A phenylalanine sits at the heart of this site on 30S ribosomal protein S23, with leucines and a glycine-proline turn beside it and lysine and arginine side chains around the edge. The starting binder is a 71-residue minibinder with three helices.

Target sequence: MRRKHHDLRLWQESMILVREIYEATEKFPRDEVYSLTNQMRRAAISVPSNIAEGAGRMGPKEFLQFLSIARGSLSELDTQIILAKDLGYLNDTRNIQNRIERIFSLFGGLMNSLKGKVAN

Starting binder: DKEAEKIEKEAKKIIKIYDKRKAEGDDGEDAEKDKKKLEKIAKAALEYFADHDSNEMFMLAVVILDKLPDN

Computed backbone of the complex, before any changes:
């Protein structure tokens, strides 16, 4: 049985981002395995994981709370990409940064739509 | 439940048509009608959720809203 959140562009894009982060961090210095590499991969995984957890709960209030948590993890990852570039571990980050921006836009659009439909 | 099955069936039908039109760049009168149908279906799913606590119907509305441009 296919779960409904698998049909979300937000979830689909975040799953692709996880793969891209694992690929981007593959050749980071071994000294970072338990530091920046691990932190970036955990932040990336948290994005679709929290979307899925919110979808598994009940109703808009919990879904919006988990979307907010997922967006926070995306923000953390965005900072970590900038840091990795500044440290010289990444050179061309344009593809990943464009995906992050697209996912932020999807968060904004969906969360605004849900707030408008289930007024405070 | 017959009401929930009707909402899901209509949603799947219109989503398929809407996605195809969007992929082909078709934004004419028929595309606008399909968008409006999806808006009505999302509203019906949210009303069903409100009456029956169906998270499945809530998530159907979420999927539809995710596909539509910002309002």
């Amino acid at each position: 049985m296919r779960r409904k959140h698998h049909d979300l562009r937000l979830w689909q894009e975040s799953m692709i981002l996880v793969r891209e982060i694992y690929e981007a961090t593959e050749k980071f210095p071994r000294d970072e395995v338990y530091s920046l590499t691990n932190q970036m991969r955990r932040a990336a995984i948290s994005v679709p994981s929290n979307i899925a957890e919110g979808a598994g709960r009940m109703g808009p209030k919990e879904f919006l709370q988990f979307l907010s948590i997922a967006r926070g993890s995306l923000s953390e990852l965005d900072t970590q990409i900038i840091l990795a570039k500044d440290l010289g571990y990444l050179n061309d980050t344009r593809n990943i940064q464009n995906r992050i921006e697209r996912i932020f836009s999807l968060f904004g659009g969906l969360m605004n739509s849900l707030k408008g439909k289930v007024a405070n | 439940d017959k009401e929930a099955e009707k909402i899901e069936k209509e949603a799947k039908k219109i989503i398929k048509i809407y996605d195809k039109r969007k992929a082909e760049g078709d934004d004419g009168e028929d595309a606008e009608k399909d968008k409006k149908k999806l808006e009505k279906i999302a509203k019906a799913a949210l009303e069903y959720f409100a009456d029956h606590d169906s998270n499945e119907m809530f998530m159907l509305a979420v999927v539809i809203l995710d596909k539509l441009p910002d309002n």

That phenylalanine is target Phe63, and the binder's third helix covers it with Phe58, Met59 and Val62. From the same helix, Asn55 hydrogen bonds to the target backbone and Asp66 pairs with target Arg9. Binder Glu8 and Glu56 form salt bridges with target Lys4. All structures and binding effects here are computed, and only experiments could confirm them. Each variant is compared with the working design, meaning the best one so far.

## Variant 1: F58A

F58A is predicted to be severely damaging. Binder Phe58 rests against target Gly59, Pro60, Phe63 and Leu114, and with alanine in its place the binder cannot be docked reliably. A methyl group probably leaves too much of this nonpolar patch uncovered. Phe58 stays.

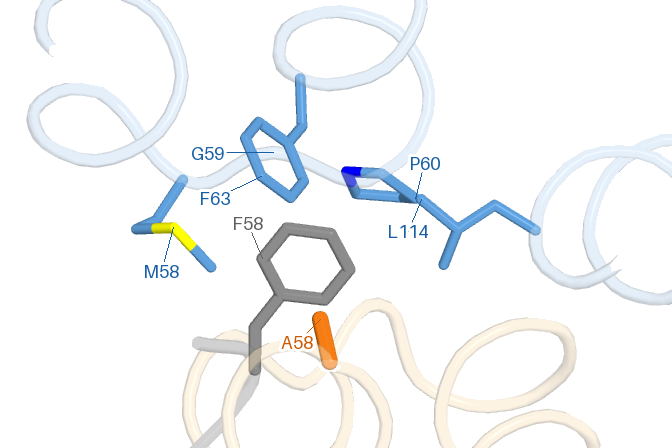
F58A beside target Met58, Gly59, Pro60, Phe63 and Leu114, with the old side chain gray, the new one orange and the target residues blue. Only one of the repeated predictions is pictured each time, with dashes for its possible hydrogen bonds; the text goes by what most predictions agree on, which may be fewer bonds.

## Variant 2: E56D

E56D is predicted to be tolerated, with no real change, and is not adopted. Glu56, early in the binder's third helix, forms a salt bridge with target Lys4, while the shorter aspartate only grazes it. This particular bridge appears to contribute little.

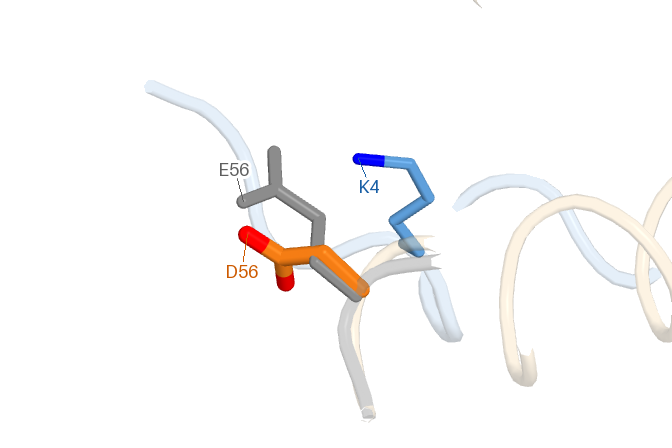
E56D next to target Lys4.

## Variant 3: K22M

By the score, K22M is level with the working design. Lys22 in the binder's first helix lies near the similarly charged target Arg9, and methionine removes that charge without making a lasting contact. Any repulsion there is presumably mild, and the starting sequence is retained.

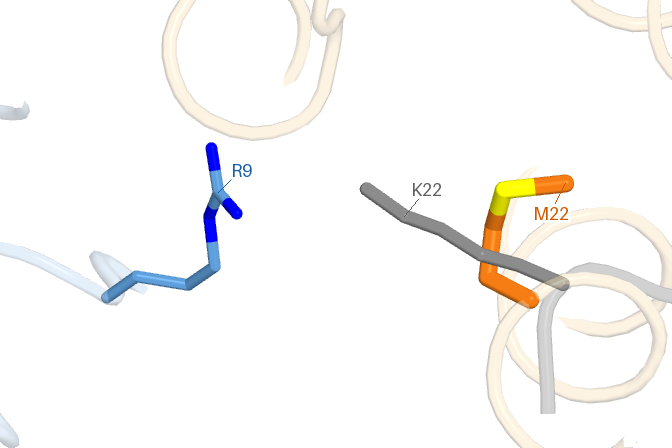
K22M near target Arg9.

## Variant 4: N55D+M59K+V62L+D66E

N55D+M59K+V62L+D66E is a far poorer predicted binder and is discarded. All four substitutions fall on the binding face of the third helix. Binder Asn55 had hydrogen bonded to the backbone of target Ala55, Arg57 and Gly59, binder Met59 and Val62 had covered target Phe63, and binder Asp66 had held target Arg9.

No trustworthy complex emerges, so the new contacts are unknown. Burying a lysine or losing asparagine's hydrogen bond donor could each be costly, but the blame cannot be assigned.

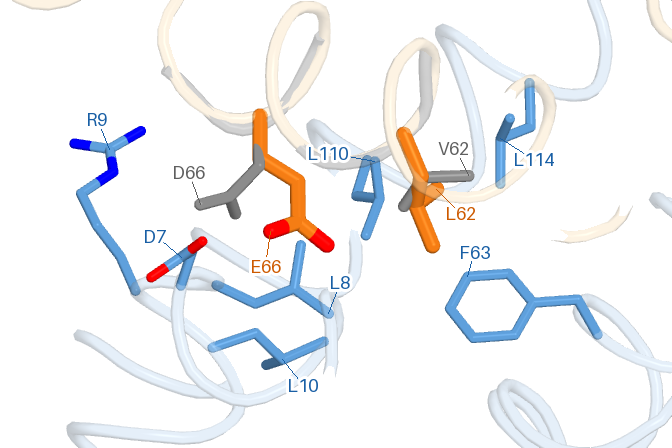
D66E and V62L laid onto the earlier design's pose, with target Leu8, Arg9, Phe63 and Leu110.

## Variant 5: P69A

P69A is predicted to be advantageous. Pro69, at the end of the binder's third helix, has no stable contact with the target. Alanine sits against target Gly109 and makes a backbone hydrogen bond to target Arg9, although binder Leu65 loses touch with target Ser113.

Proline restricts the backbone and lacks an amide hydrogen, so replacing it may let the helix end settle against the target. P69A enters the working design.

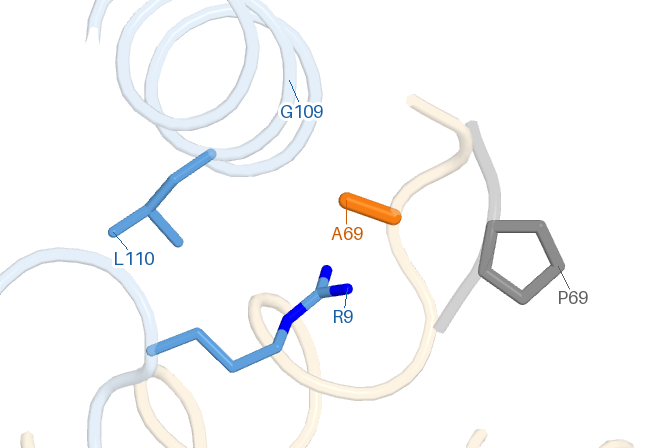
P69A with target Arg9, Gly109 and Leu110.

## Variant 6: F58L+D66R

The pair F58L+D66R is greatly inferior by the score and is dropped. It yields no dependable binding mode. Leucine removes the binder's aromatic ring from beside target Phe63, while arginine puts a positive charge where binder Asp66 had paired with target Arg9. Poorer packing, charge repulsion or both could be responsible.

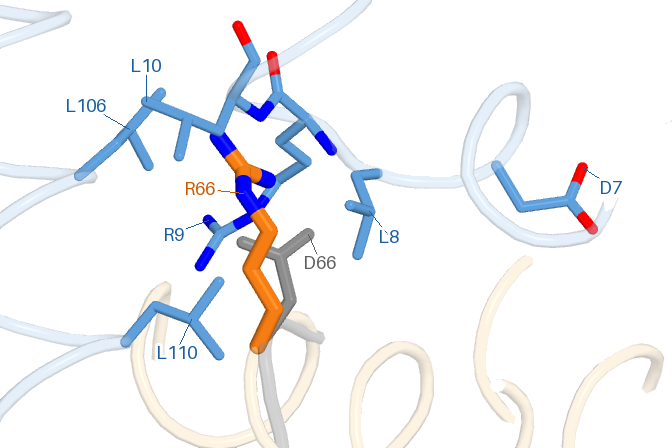
D66R overlaid on the earlier design's pose, among target Asp7, Leu8, Arg9, Leu10, Leu106 and Leu110.

## Variant 7: E8H+F49I+L65V+D70E

E8H+F49I+L65V+D70E is predicted to be highly damaging and is not kept. Binder His8 loses the salt bridge to target Lys4, and Ile49 in the second helix gives up phenylalanine's packing against target Gly59 and Pro60. Binder Val65 keeps target Lys117 and adds Leu110 and Ser113, while binder Glu70 only brushes target Ser105 and Gly109.

Unchanged residues suffer too: binder Asn55, Glu56 and Phe58 lose interactions with target Gly59, Lys4 and Leu114, respectively. These widespread losses seem to outweigh valine's new contacts.

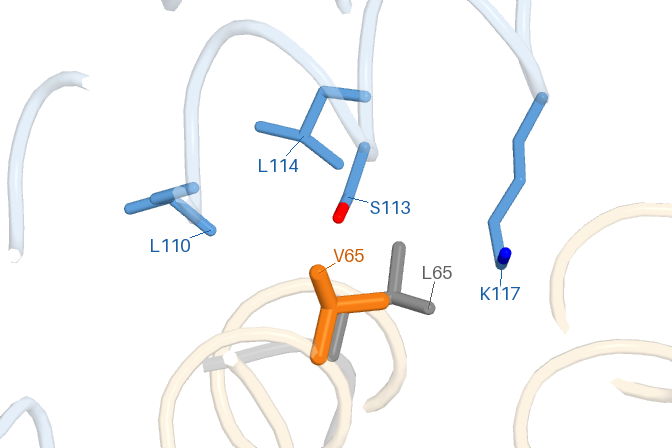
L65V with target Leu110, Ser113, Leu114 and Lys117.

## Variant 8: K43N

K43N is neither a better nor a poorer predicted binder. Lys43 in the binder's second helix makes no persistent contact, whereas asparagine hydrogen bonds to target Lys117, and binder Phe49 also reaches target Met58. A hydrogen bond at the rim competes with water, which may explain the lack of benefit. The working design keeps Lys43.

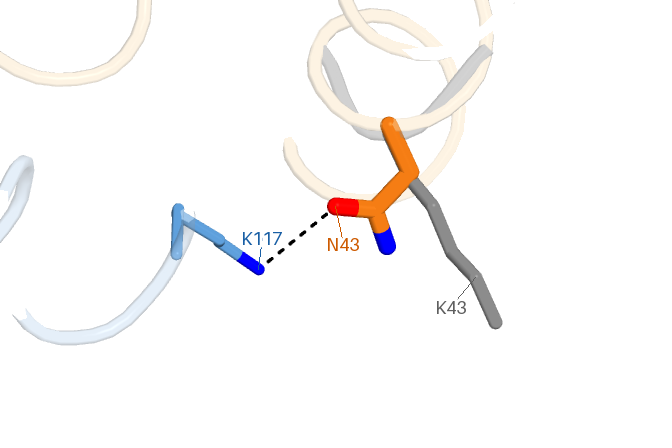
K43N beside target Lys117.

## Variant 9: E8Y

With E8Y, the design is a poorer predicted binder. Tyrosine on the binder's first helix still lies against target Lys4 and hydrogen bonds to it, but the salt bridges from both binder Glu8 and Glu56 are gone. That lysine seems to prefer a charged partner to a neutral one, and Glu8 is retained.

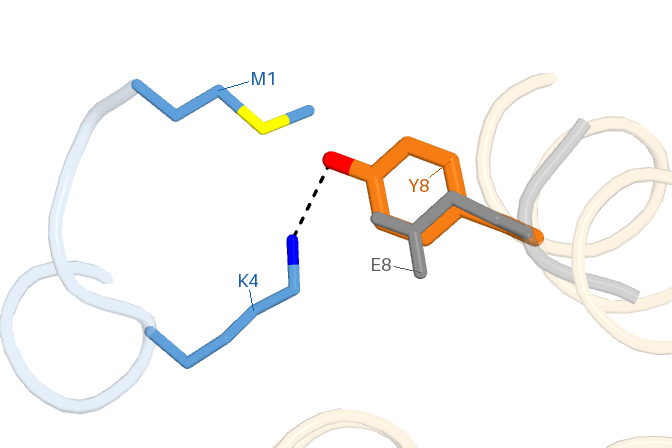
E8Y with target Met1 and Lys4.

## Variant 10: D53E+F58L

D53E+F58L is predicted to be very damaging and is set aside. No credible complex forms in the model. Binder Asp53 is a loop residue that only skims target Met58, and glutamate preserves its charge. Losing the binder's Phe58 ring is therefore the likelier cause, although leucine is never tested alone.

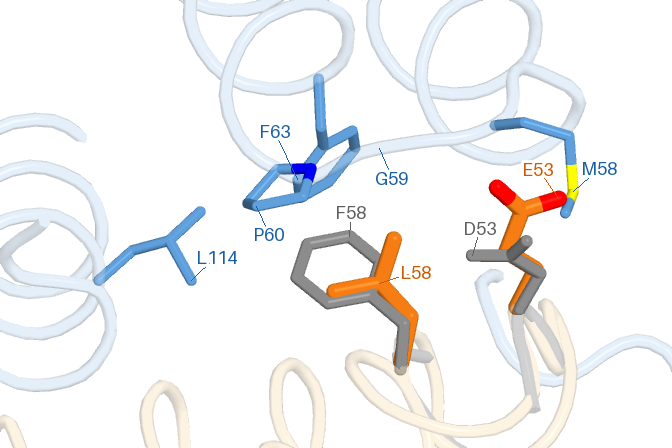
F58L and D53E with target Met58, Gly59, Pro60, Phe63 and Leu114.

## Variant 11: F58I+N71F

By the score, F58I+N71F is far inferior, so neither substitution is kept. The binder's placement becomes uncertain. Isoleucine is hydrophobic, but its branched shape may be a poor substitute for a flat ring against target Gly59 and Pro60. Replacing the binder's terminal Asn71, which had hydrogen bonded to target Arg9, could also contribute.

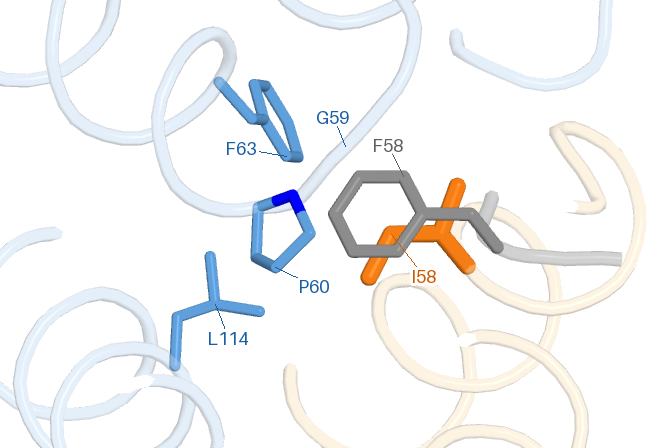
F58I with target Gly59, Pro60, Phe63 and Leu114.

## Variant 12: E8L+L46M+F58S+L65V

E8L+L46M+F58S+L65V is a much poorer predicted binder and is rejected. There is no reliable structure to inspect, but binder Leu8 cannot form a salt bridge with target Lys4, and binder Ser58 offers only a small polar group to the nonpolar patch. The effects of replacing binder Leu46 and Leu65, which had touched target Val118 and Lys117 respectively, cannot be separated from these.

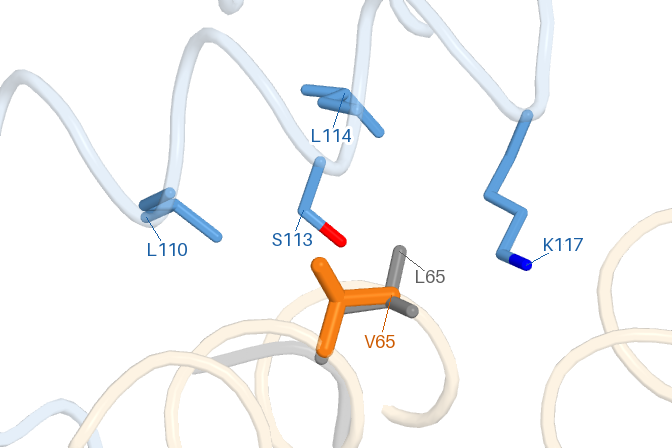
L65V placed on the earlier design's pose, with target Leu110, Ser113, Leu114 and Lys117.

## Variant 13: M59H+K67D

M59H+K67D is predicted to be strongly damaging, leaving the working design as it is. Binder Met59 had fitted among target Lys4, His5, Ala55 and Phe63, whereas binder Lys67 had hardly reached target Arg9. The variant finds no convincing position on the target. A rigid, more polar histidine may not suit the space that flexible methionine fills, though K67D cannot be cleared.

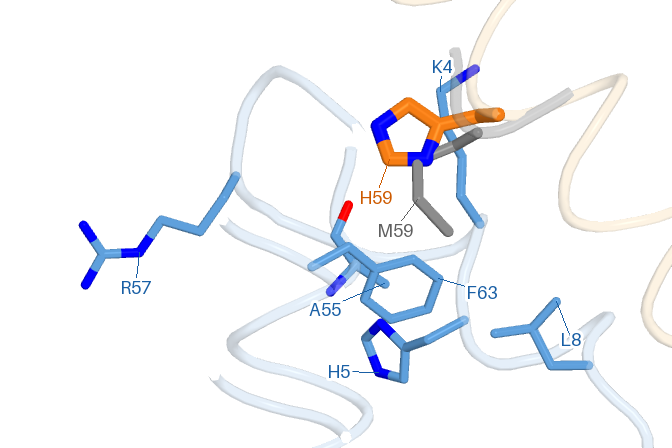
M59H among target Lys4, His5, Leu8, Ala55, Arg57 and Phe63.

## Variant 14: D66E+N71S

D66E+N71S is a better predicted binder, and both substitutions are carried forward. Binder Glu66 still lies against target Leu8 and Arg9, and now hydrogen bonds to the backbone of target Leu10 as well as Arg9. It gives up aspartate's salt bridge, the bond from its own backbone to Arg9, and contact with target Leu110. Binder Ser71 and Ala69 no longer hydrogen bond to Arg9, and binder Val63 leaves target Lys4.

The longer side chain may meet the target backbone with better geometry, but the contacts alone do not explain the gain. D66E was also in variant 4, which shows how a poor combination can hide an acceptable substitution.

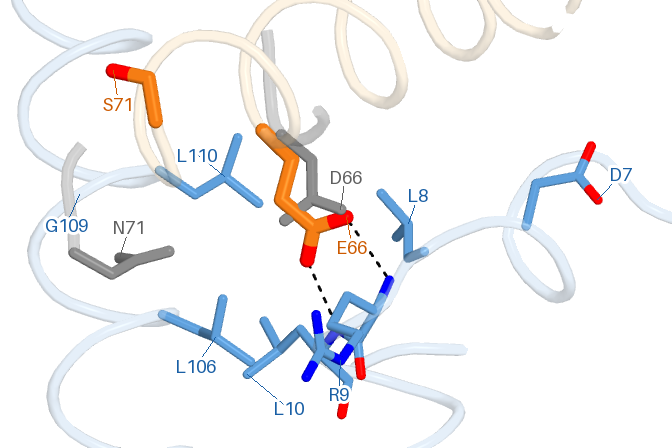
D66E and N71S with target Leu8, Arg9, Leu10, Leu106, Gly109 and Leu110.

## Variant 15: E56I+F58W

E56I+F58W is inferior by the score and is not adopted. Binder Glu56 by now only grazes target Met1 and Lys4, and isoleucine makes no lasting contact. Binder Trp58 keeps target Gly59, Pro60 and Phe63, adds target Met58 and a hydrogen bond to the target's Ala55 backbone, and loses Leu114.

Nearby, binder Asn55 loses its bonds to target Ala55 and Arg57, and binder Phe49 comes off target Pro60. Binder Met59 gains target Leu8, but binder Lys12 approaches the positive target Lys4. The larger ring appears to preserve docking at its neighbors' expense, although its effect is not isolated.

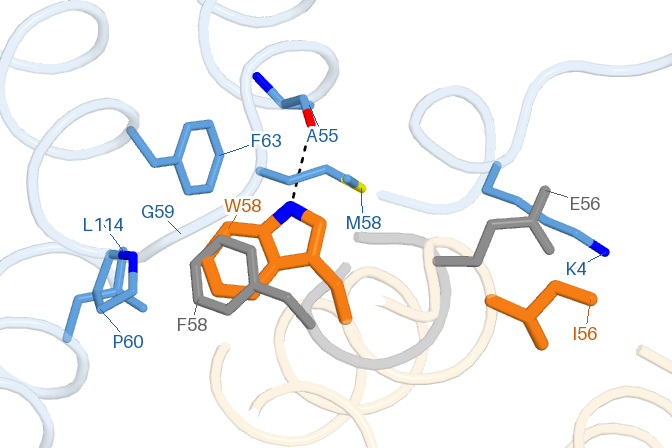
F58W and E56I with target Lys4, Ala55, Met58, Gly59, Pro60, Phe63 and Leu114.

## Variant 16: Y18F+F49Y+E56D+V62A

Y18F+F49Y+E56D+V62A is superior by the score and becomes the working design. Binder position 18 has no stable target contact before or after, and binder Tyr49 covers target Met58, Gly59 and Pro60 just as phenylalanine did. Binder Asp56 only brushes target Lys4, which binder Leu60 no longer touches. Where binder Val62 packed against target Leu8, Phe63 and Leu110, alanine makes only light contact with these and Leu114.

The contacts offer no clear reason for the improvement. Alanine favors helices more than valine and might ease the fit, but no single substitution can take the credit.

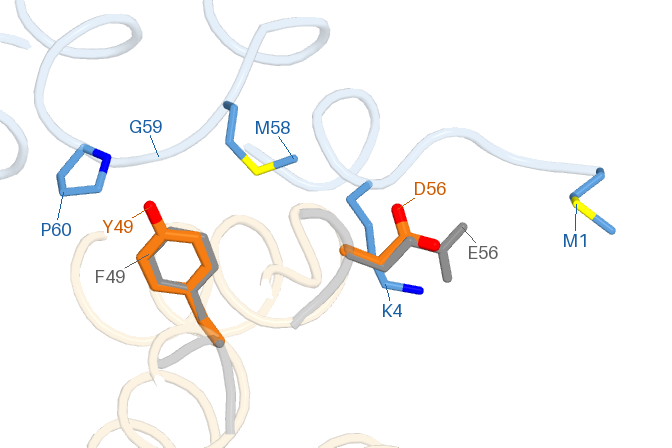
F49Y and E56D with target Met1, Lys4, Met58, Gly59 and Pro60.

## Variant 17: D53S+N55E+F58E+D70G

D53S+N55E+F58E+D70G is predicted to be severely damaging and is discarded. The complex can no longer be modelled with confidence. Binder Glu58 would put a charge on the nonpolar patch, and binder Glu55 cannot donate side-chain hydrogen bonds as asparagine can. Both are plausible causes, alongside replacing binder Asp70, which had rested on target Leu106, and Asp53, which had grazed target Met58.

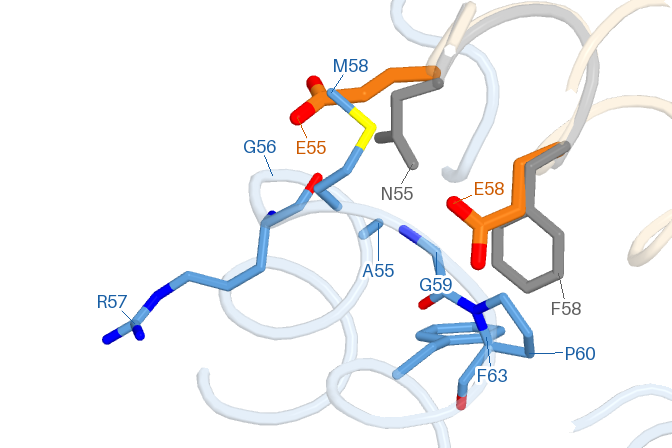
F58E and N55E laid onto the earlier design's pose, with target Ala55 through Pro60 and Phe63.

## What this target wants

The best design is variant 16, which carries Y18F+F49Y+E56D+V62A+D66E+P69A+N71S relative to the start. It is a far better predicted binder than the starting sequence, and its interface is modelled with confidence.

Final binder: DKEAEKIEKEAKKIIKIFDKRKAEGDDGEDAEKDKKKLEKIAKAALEYYADHDSNDMFMLAAVILEKLADS

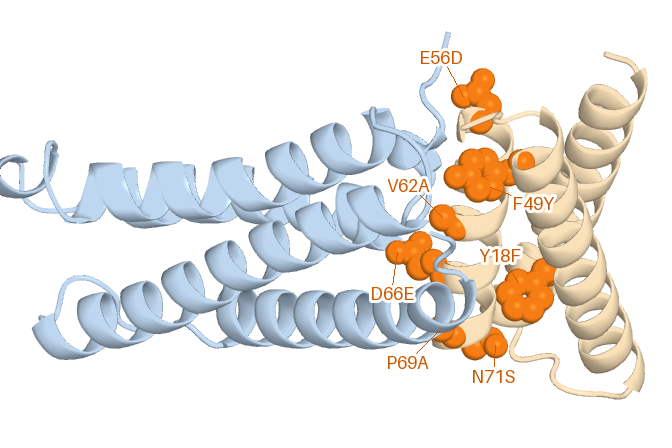
The final complex, with the target pale blue, the binder pale orange and the side chains that differ from the start as orange spheres.

Above all, the predictions favor phenylalanine at binder position 58, against target Gly59, Pro60, Phe63 and Leu114. Every variant that replaces it fares worse, though only alanine is tested alone. Around it, the favored designs keep a flexible, nonpolar Met59, an Asn55 that hydrogen bonds to the target backbone, and an aromatic ring at position 49 over the glycine-proline turn. The evidence for those three comes from combined substitutions.

Toward the edges, the predictions favor an acid at binder position 8 for target Lys4, an acid at 66 for the backbone around target Arg9 and Leu10, and alanine over proline at 69, beside target Gly109. Binder Leu46, Val63 and Asp70 complete the interface, and position 62 can be small. The things to avoid appear to be shrinking the central ring, putting charged or polar groups on the nonpolar patch, and removing the acids at 8 and 66. Extra contacts alone are a weak guide, since the new rim hydrogen bond from position 43 brings no predicted gain.